# A minibinder for a Fictibacillus MarR-type protein

Our target was an HTH marR-type domain-containing protein from Fictibacillus.

Target sequence: MKRESINFIVLLQTVVNIKDEITNGESLGFIQVHMLLLVKKYKNMTVTEIALKMYVKQPSVSALSDKLIKKGLIQRKYNQLDRRSVSISLSDNGMVKAEQLKRKTEDIMKRMEENISLEERIVFNQILSKIDV

Starting binder: MRELVREVLRALFRDDDNDEEALRELEEDPPRGADFLYSIFKDLFGIAGNWFFSRRFFLRFFR

Predicted complex (target, then binder):
Amino acid sequence: MKRESINFIVLLQTVVNIKDEITNGESLGFIQVHMLLLVKKYKNMTVTEIALKMYVKQPSVSALSDKLIKKGLIQRKYNQLDRRSVSISLSDNGMVKAEQLKRKTEDIMKRMEENISLEERIVFNQILSKIDV
Amino acid sequence: MRELVREVLRALFRDDDNDEEALRELEEDPPRGADFLYSIFKDLFGIAGNWFFSRRFFLRFFR
């Protein structure tokens, strides 16, 4: 196995560990957190837009939405001009929760970045640019 | 690299109640599963950090 592949596997495991920290003490799964933060960032999103951003099919987005609606965190709105267009937005409770989750995620990411120097991150990104160009 | 995608997906969904439809969809289509993992890095972790992952670079580790 190439050294880069081993390092990438460790990075993925670190992401799983960060997921456990984000969801700790929450009644939400990680994919639900992902969707809430996405909807917070873009304000209102159609089911189609969410599916594109998350790389999942629309039925899976609808199933996730049903669960978050039951928890009172999101709501569906139908476009009066296009009844086939369904948008998802945060409820008031959903906005409060999403803001808490965003800050929790930012704090975790900040702690992770404190273990890696700015120079190391710059070199890493430069290498990625050369590989991908 | 199907096994790595499935392993990470199962770990991410471990505490989810009834998100089995999304998990099944992603496990049965490893390229889509890898794209989903990219979306997490790009949108969820990339927003708060200064980490830049191209989709092409990220997916090479799932070949």

Every structure and binding effect here was predicted; none was measured.

## 1. L4R and I40V

We first examined two binder swaps, L4R and I40V, and predicted binding was enhanced. In helix 1, residue 4 moved from the target's L12 to its F8. In helix 3, the smaller valine kept isoleucine's contacts with the target's F30 and H34. Either swap could be responsible. Both went into the reference, our best design so far.

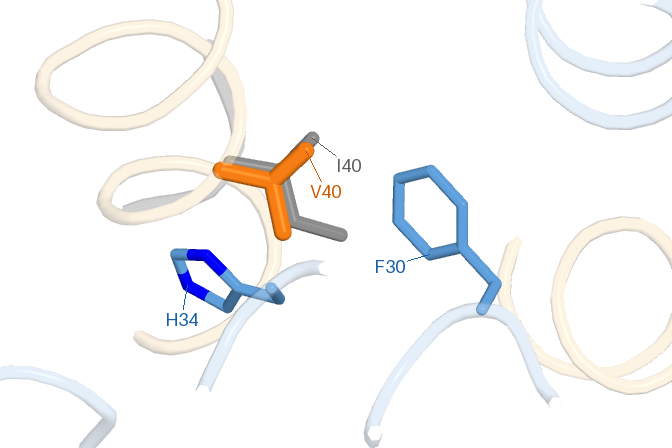
I40V beside the target's F30 and H34, with the old side chain gray, the new one orange and target residues blue. Only one of the repeated predictions is pictured each time, with dashes for its possible hydrogen bonds; some don't hold up in repeat predictions, and the text doesn't count them.

## 2. R14N, A22H, R32L and R56K

The variant with R14N, A22H, R32L and R56K, set against the reference, was a weaker predicted binder. Loop residue 14 gave up its salt bridge to the target's D20. Leucine at 32, in helix 3, lost arginine's hydrogen bond to the target's Y55 backbone and its contact with K57. Those losses may have outweighed H22's new packing.

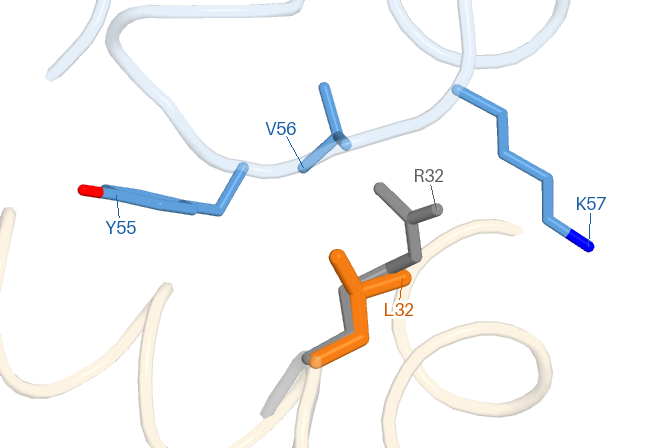
R32L with the target's Y55, V56 and K57.

## 3. D35W and S39W

Next we assessed D35W with S39W, and the variant was predicted to bind less strongly than the reference. Both helix 3 tryptophans lay against the target's Y55, as their predecessors had, and W39 added a hydrogen bond. But the binder's D19 lost contacts with the target's I31 and Q32, so the extra bulk perhaps disturbed the fit.

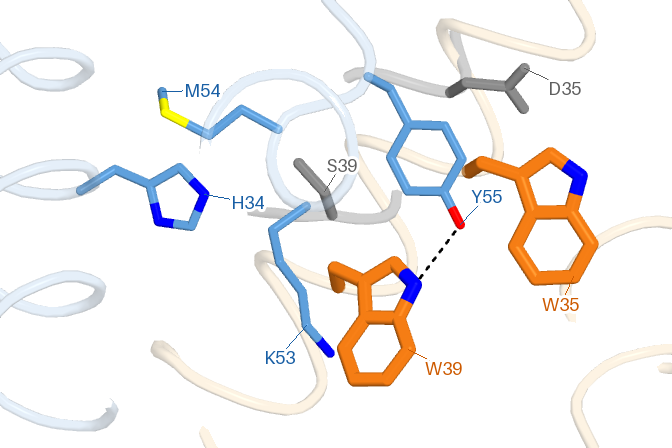
S39W and D35W with the target's H34, K53, M54 and Y55.

## 4. A22I, W51E, S54N and F57N

Here we examined A22I, W51E, S54N and F57N, which together enhanced predicted binding. In helix 2, alanine had hardly reached the target, whereas isoleucine settled against its V56 and S60. The other three positions lost their steady contacts, so I22 is a plausible, though unproven, source of the gain. All four were carried forward.

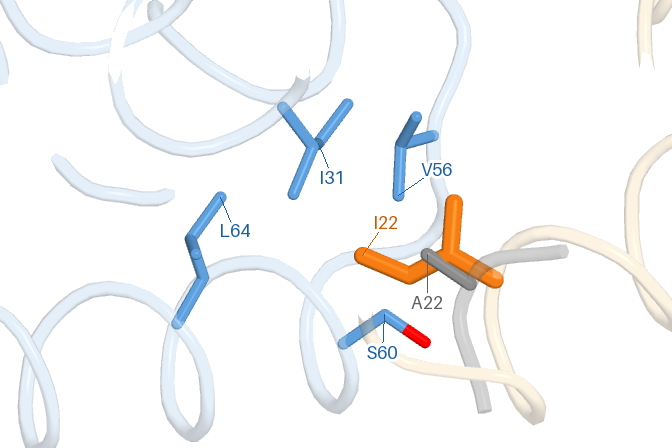
A22I with the target's I31, V56, S60 and L64.

## 5. E7M, V8Y, R32I and F36Q

Set against the reference, the variant with E7M, V8Y, R32I and F36Q was a far weaker predicted binder. The model could not place it reliably. V8 had nestled among the target's F8, L12 and V15, and F36 against its I31, H34 and V56. Crowding one patch while making the other polar may have been too much.

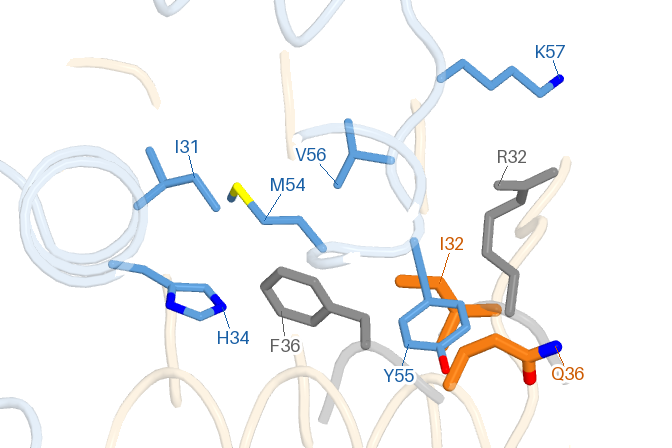
F36Q and R32I, laid onto the earlier pose, with the target's I31, H34 and M54 to K57.

## 6. R4M and I22Q

When we assessed R4M with I22Q, the variant bound far less strongly than the reference in the model. Methionine shifted to the target's I9 and L12, and binder residues 4, 7 and 8 all left its F8. Glutamine kept isoleucine's neighbors, though its amide probably suits the target's V56 less well.

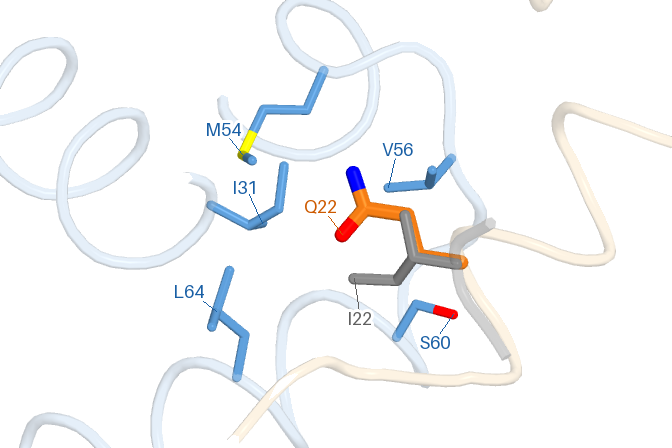
I22Q with the target's I31, M54, V56, S60 and L64.

## 7. F41D

Now consider F41D alone, which greatly diminished predicted binding. This helix 3 phenylalanine had covered the target's L11 and V15. Aspartate found no lasting partner, and the binder shifted. Burying a charge against hydrocarbon is costly, so this patch evidently wanted a hydrophobic side chain.

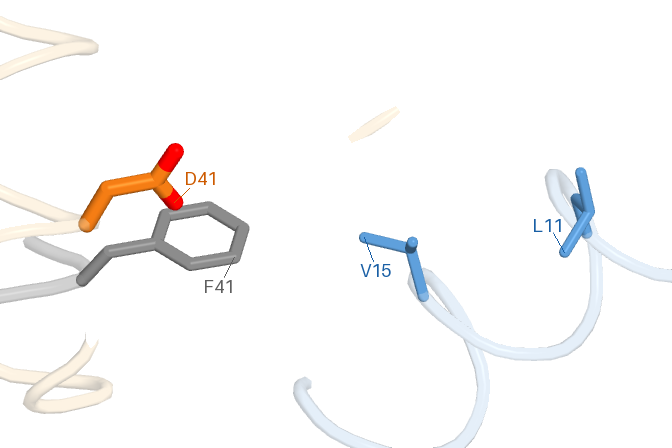
F41D with the target's L11 and V15.

## 8. R32K and S39Y

The R32K and S39Y variant was a weaker predicted binder than the reference. Lysine kept the charge but only grazed the target's Y55 to K57, losing the backbone hydrogen bond. Tyrosine lost the hydrogen bond that S39 by then made to the target's H34. Charge alone, it seems, did not reproduce arginine's contacts.

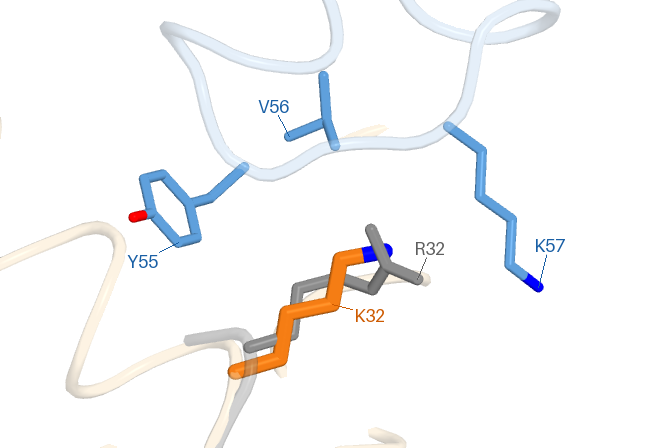
R32K with the target's Y55, V56 and K57.

## 9. A11G, E25Y, D35Q and F45E

We then assessed A11G, E25Y, D35Q and F45E, and this variant was expected to bind far less strongly. In helix 2, tyrosine lost E25's hydrogen bonds to the target's S60 and K57 backbone. In helix 3, glutamate abandoned F45's hydrophobic partners, the target's I18, I22 and M109. Either loss could have been costly.

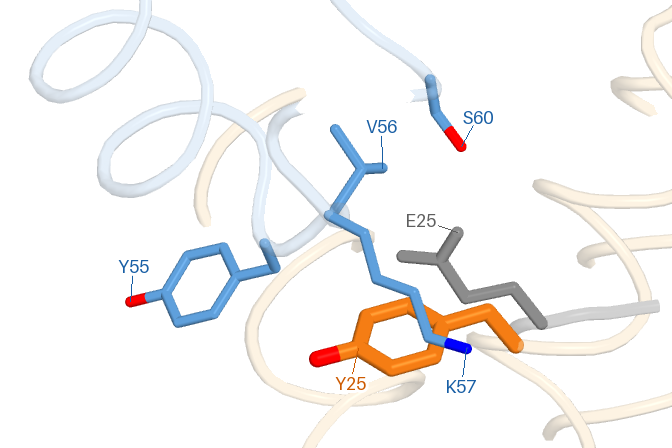
E25Y with the target's Y55, V56, K57 and S60.

## 10. L12D and R32I

This round examined L12D with R32I. Predicted binding was sharply diminished, and no dependable pose emerged. The binder's L12, in helix 1, had rested on the target's V15, K19 and F30, a largely greasy surface ill suited to aspartate. Isoleucine, meanwhile, lacks arginine's hydrogen-bonding tip.

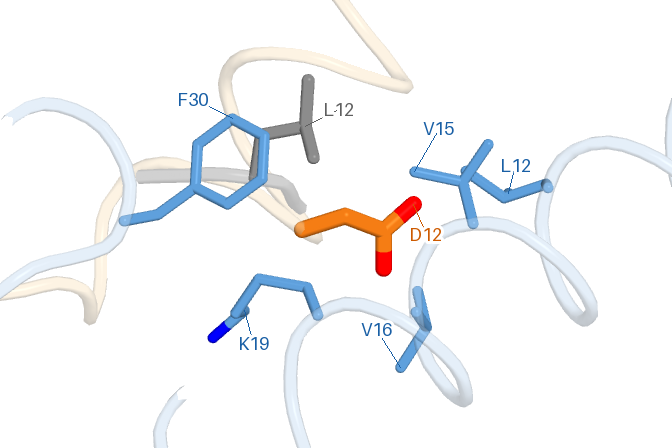
L12D, laid onto the earlier pose, with the target's L12, V15, V16, K19 and F30.

## 11. V8P, L12A, D35E and F36H

Compared with the reference, the variant with V8P, L12A, D35E and F36H was a much weaker predicted binder. The pose moved, and residues 8 and 12 lost most of their packing; proline may also have distorted helix 1. H36 hydrogen-bonded to the target's M54 backbone but gave up phenylalanine's contacts with I31, H34 and V56.

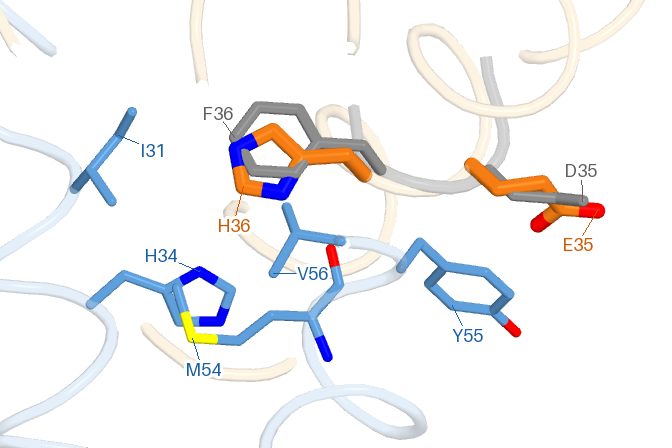
F36H and D35E with the target's I31, H34, M54, Y55 and V56.

## 12. R32L and L44I

For R32L with L44I, our assessment predicted less binding strength than the reference had. Leucine at 32 again touched only the target's Y55. Isoleucine at 44, in helix 3, kept the target's F30, H34 and L37 but lost V33. Every replacement of R32 had fared worse, though always alongside other swaps.

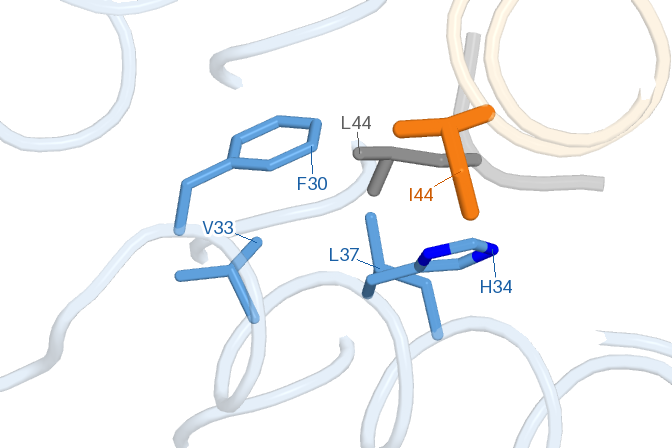
L44I with the target's F30, V33, H34 and L37.

## 13. F13Y and F36K

Here we examined F13Y with F36K, and modelled binding was greatly diminished. Y13, in helix 1, gained a hydrogen bond to the target's H34. But K36 left phenylalanine's site for the target's Y55, the binder shifted, and R32 lost its contacts. Once more, position 36 appeared to need hydrophobic bulk.

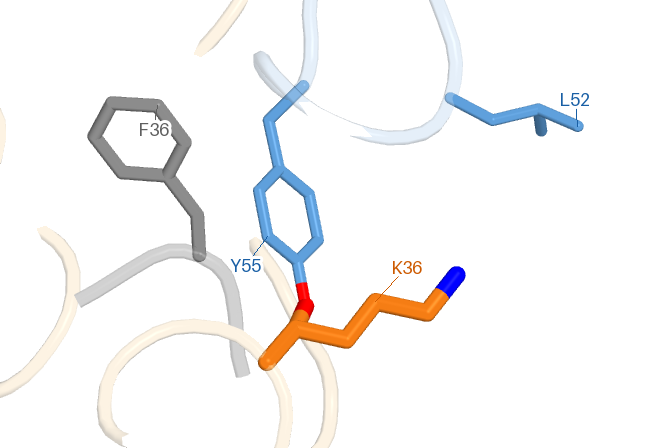
F36K with the target's L52 and Y55, the old binder laid onto the new pose.

## 14. E25D and K42P

The E25D and K42P variant, set against the reference, was a far weaker predicted binder. Its placement was uncertain. The shorter aspartate may not reach E25's partners, the target's K57 and S60. K42 had scarcely met the target, but proline there could break helix 3.

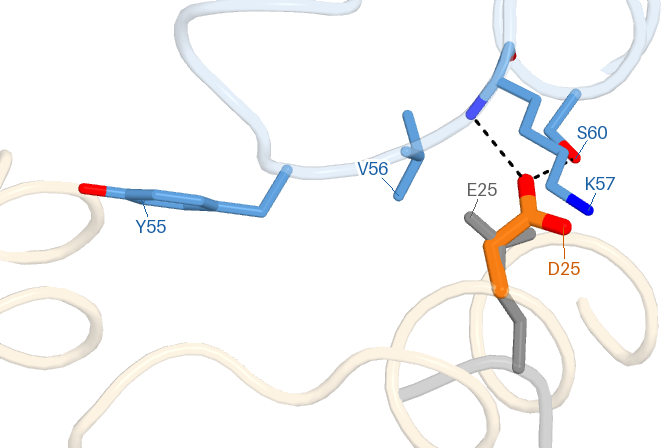
E25D with the target's Y55, V56, K57 and S60.

## 15. D43S and F53I

Next we assessed D43S with F53I, and the variant was predicted to bind more strongly. Serine, in helix 3, surrendered a salt bridge to the target's K41. In the following loop, F53 had made no steady contact, whereas isoleucine packed against the target's I127 and L128. That hydrophobic gain may have outweighed the loss. Both swaps joined the reference.

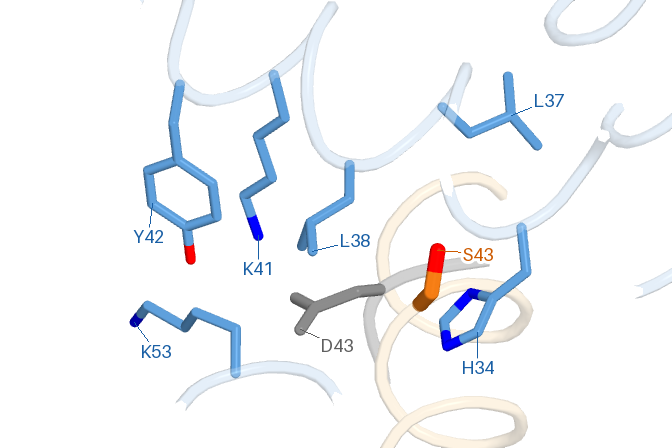
D43S with the target's H34, L37, L38, K41, Y42 and K53.

## 16. L44Q

We examined L44Q on its own, and predicted binding was sharply diminished. Leucine had by now settled against the target's I18; glutamine lay against F30 instead. A polar amide probably fits these hydrophobic surroundings poorly.

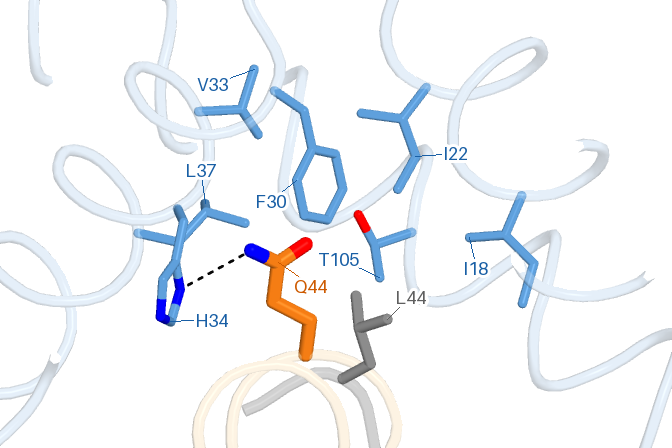
L44Q with the target's I18, I22, F30, V33, H34, L37 and T105.

## 17. R4K and F58Q

Against the reference, the R4K and F58Q variant was a much weaker predicted binder. Lysine left the target's F8 for I9 and Q13, and the pose shifted. In helix 4, glutamine lost F58's faint touch on the target's L11. As with methionine, removing R4 coincided with losing F8 contacts, perhaps because arginine's flat tip suits an aromatic ring.

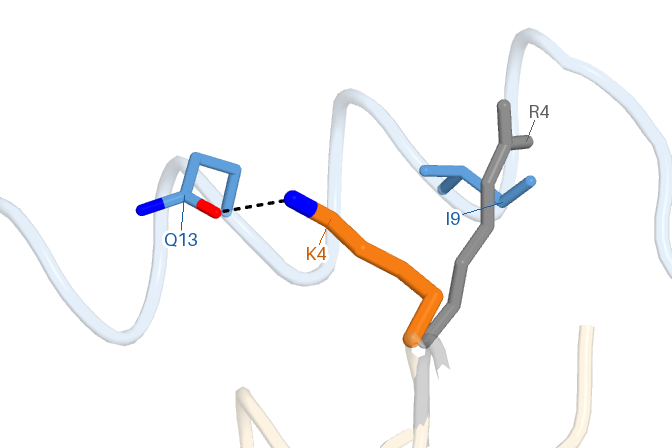
R4K with the target's I9 and Q13, the old binder laid onto the new pose.

## 18. F62W

When we assessed F62W, the variant bound less strongly in the prediction. The larger helix 4 ring kept the target's F8 but traded L11 for L12. The binder's V8 lost the target's F8 and V15, which suggests that tryptophan crowded helix 1.

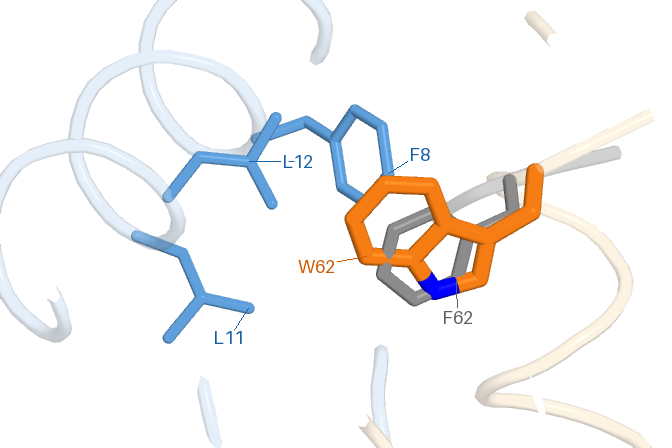
F62W with the target's F8, L11 and L12.

## 19. A48G

Here we examined A48G, and predicted binding was enhanced. Alanine, at the end of helix 3, had touched the target's M109, which glycine hardly did. The contacts don't explain the gain, though glycine may ease the turn into the loop. The swap was kept.

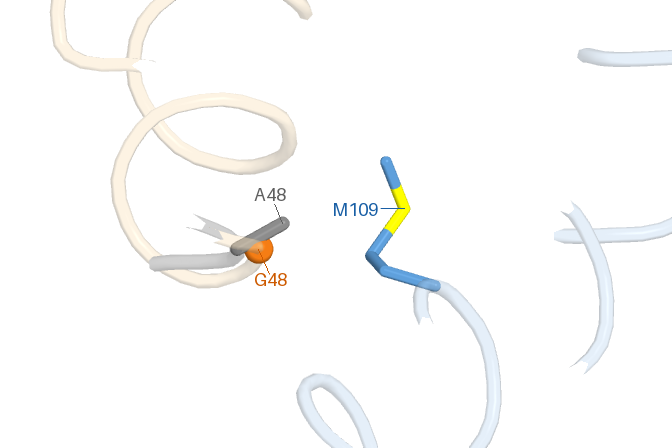
A48G with the target's M109.

## What the target wanted

That variant was the best overall, predicted to bind far better than the start, with a confidently modelled interface. It carried L4R, A22I, I40V, D43S, A48G, W51E, F53I, S54N and F57N.

Final binder: MRERVREVLRALFRDDDNDEEILRELEEDPPRGADFLYSVFKSLFGIGGNEFINRRNFLRFFR

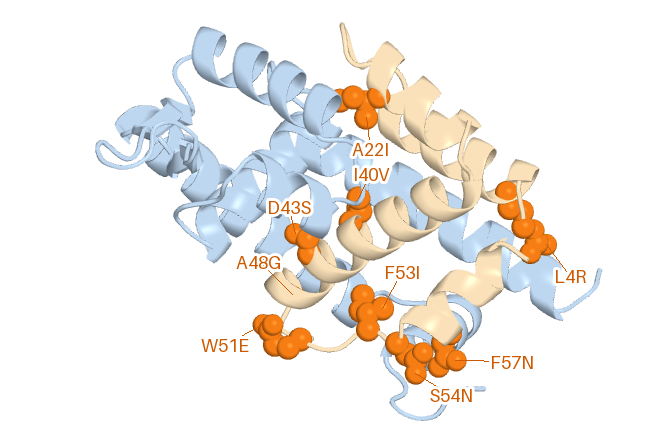
The final complex, with the target pale blue, the binder pale orange and side chains changed from the start as orange spheres.

The predictions favored a hydrophobic core. Single swaps made the clearest case: F41 on the target's L11 and V15, L44 on its I18, and phenylalanine over tryptophan at 62, beside its F8. Combined swaps also supported the binder's V8, L12, I22, F36, F45 and I53.

Around that core, they favored R4 on the target's F8, full-length E25 bonding to its K57 and S60, and R32 along its Y55 and K57, with small residues at binder positions 39 and 48. In the final model, the binder's N54 and N57 also hydrogen-bonded to the target's C-terminal stretch.

And they argued against charged or polar side chains in the core, prolines within helices, and extra aromatic bulk against the target's Y55.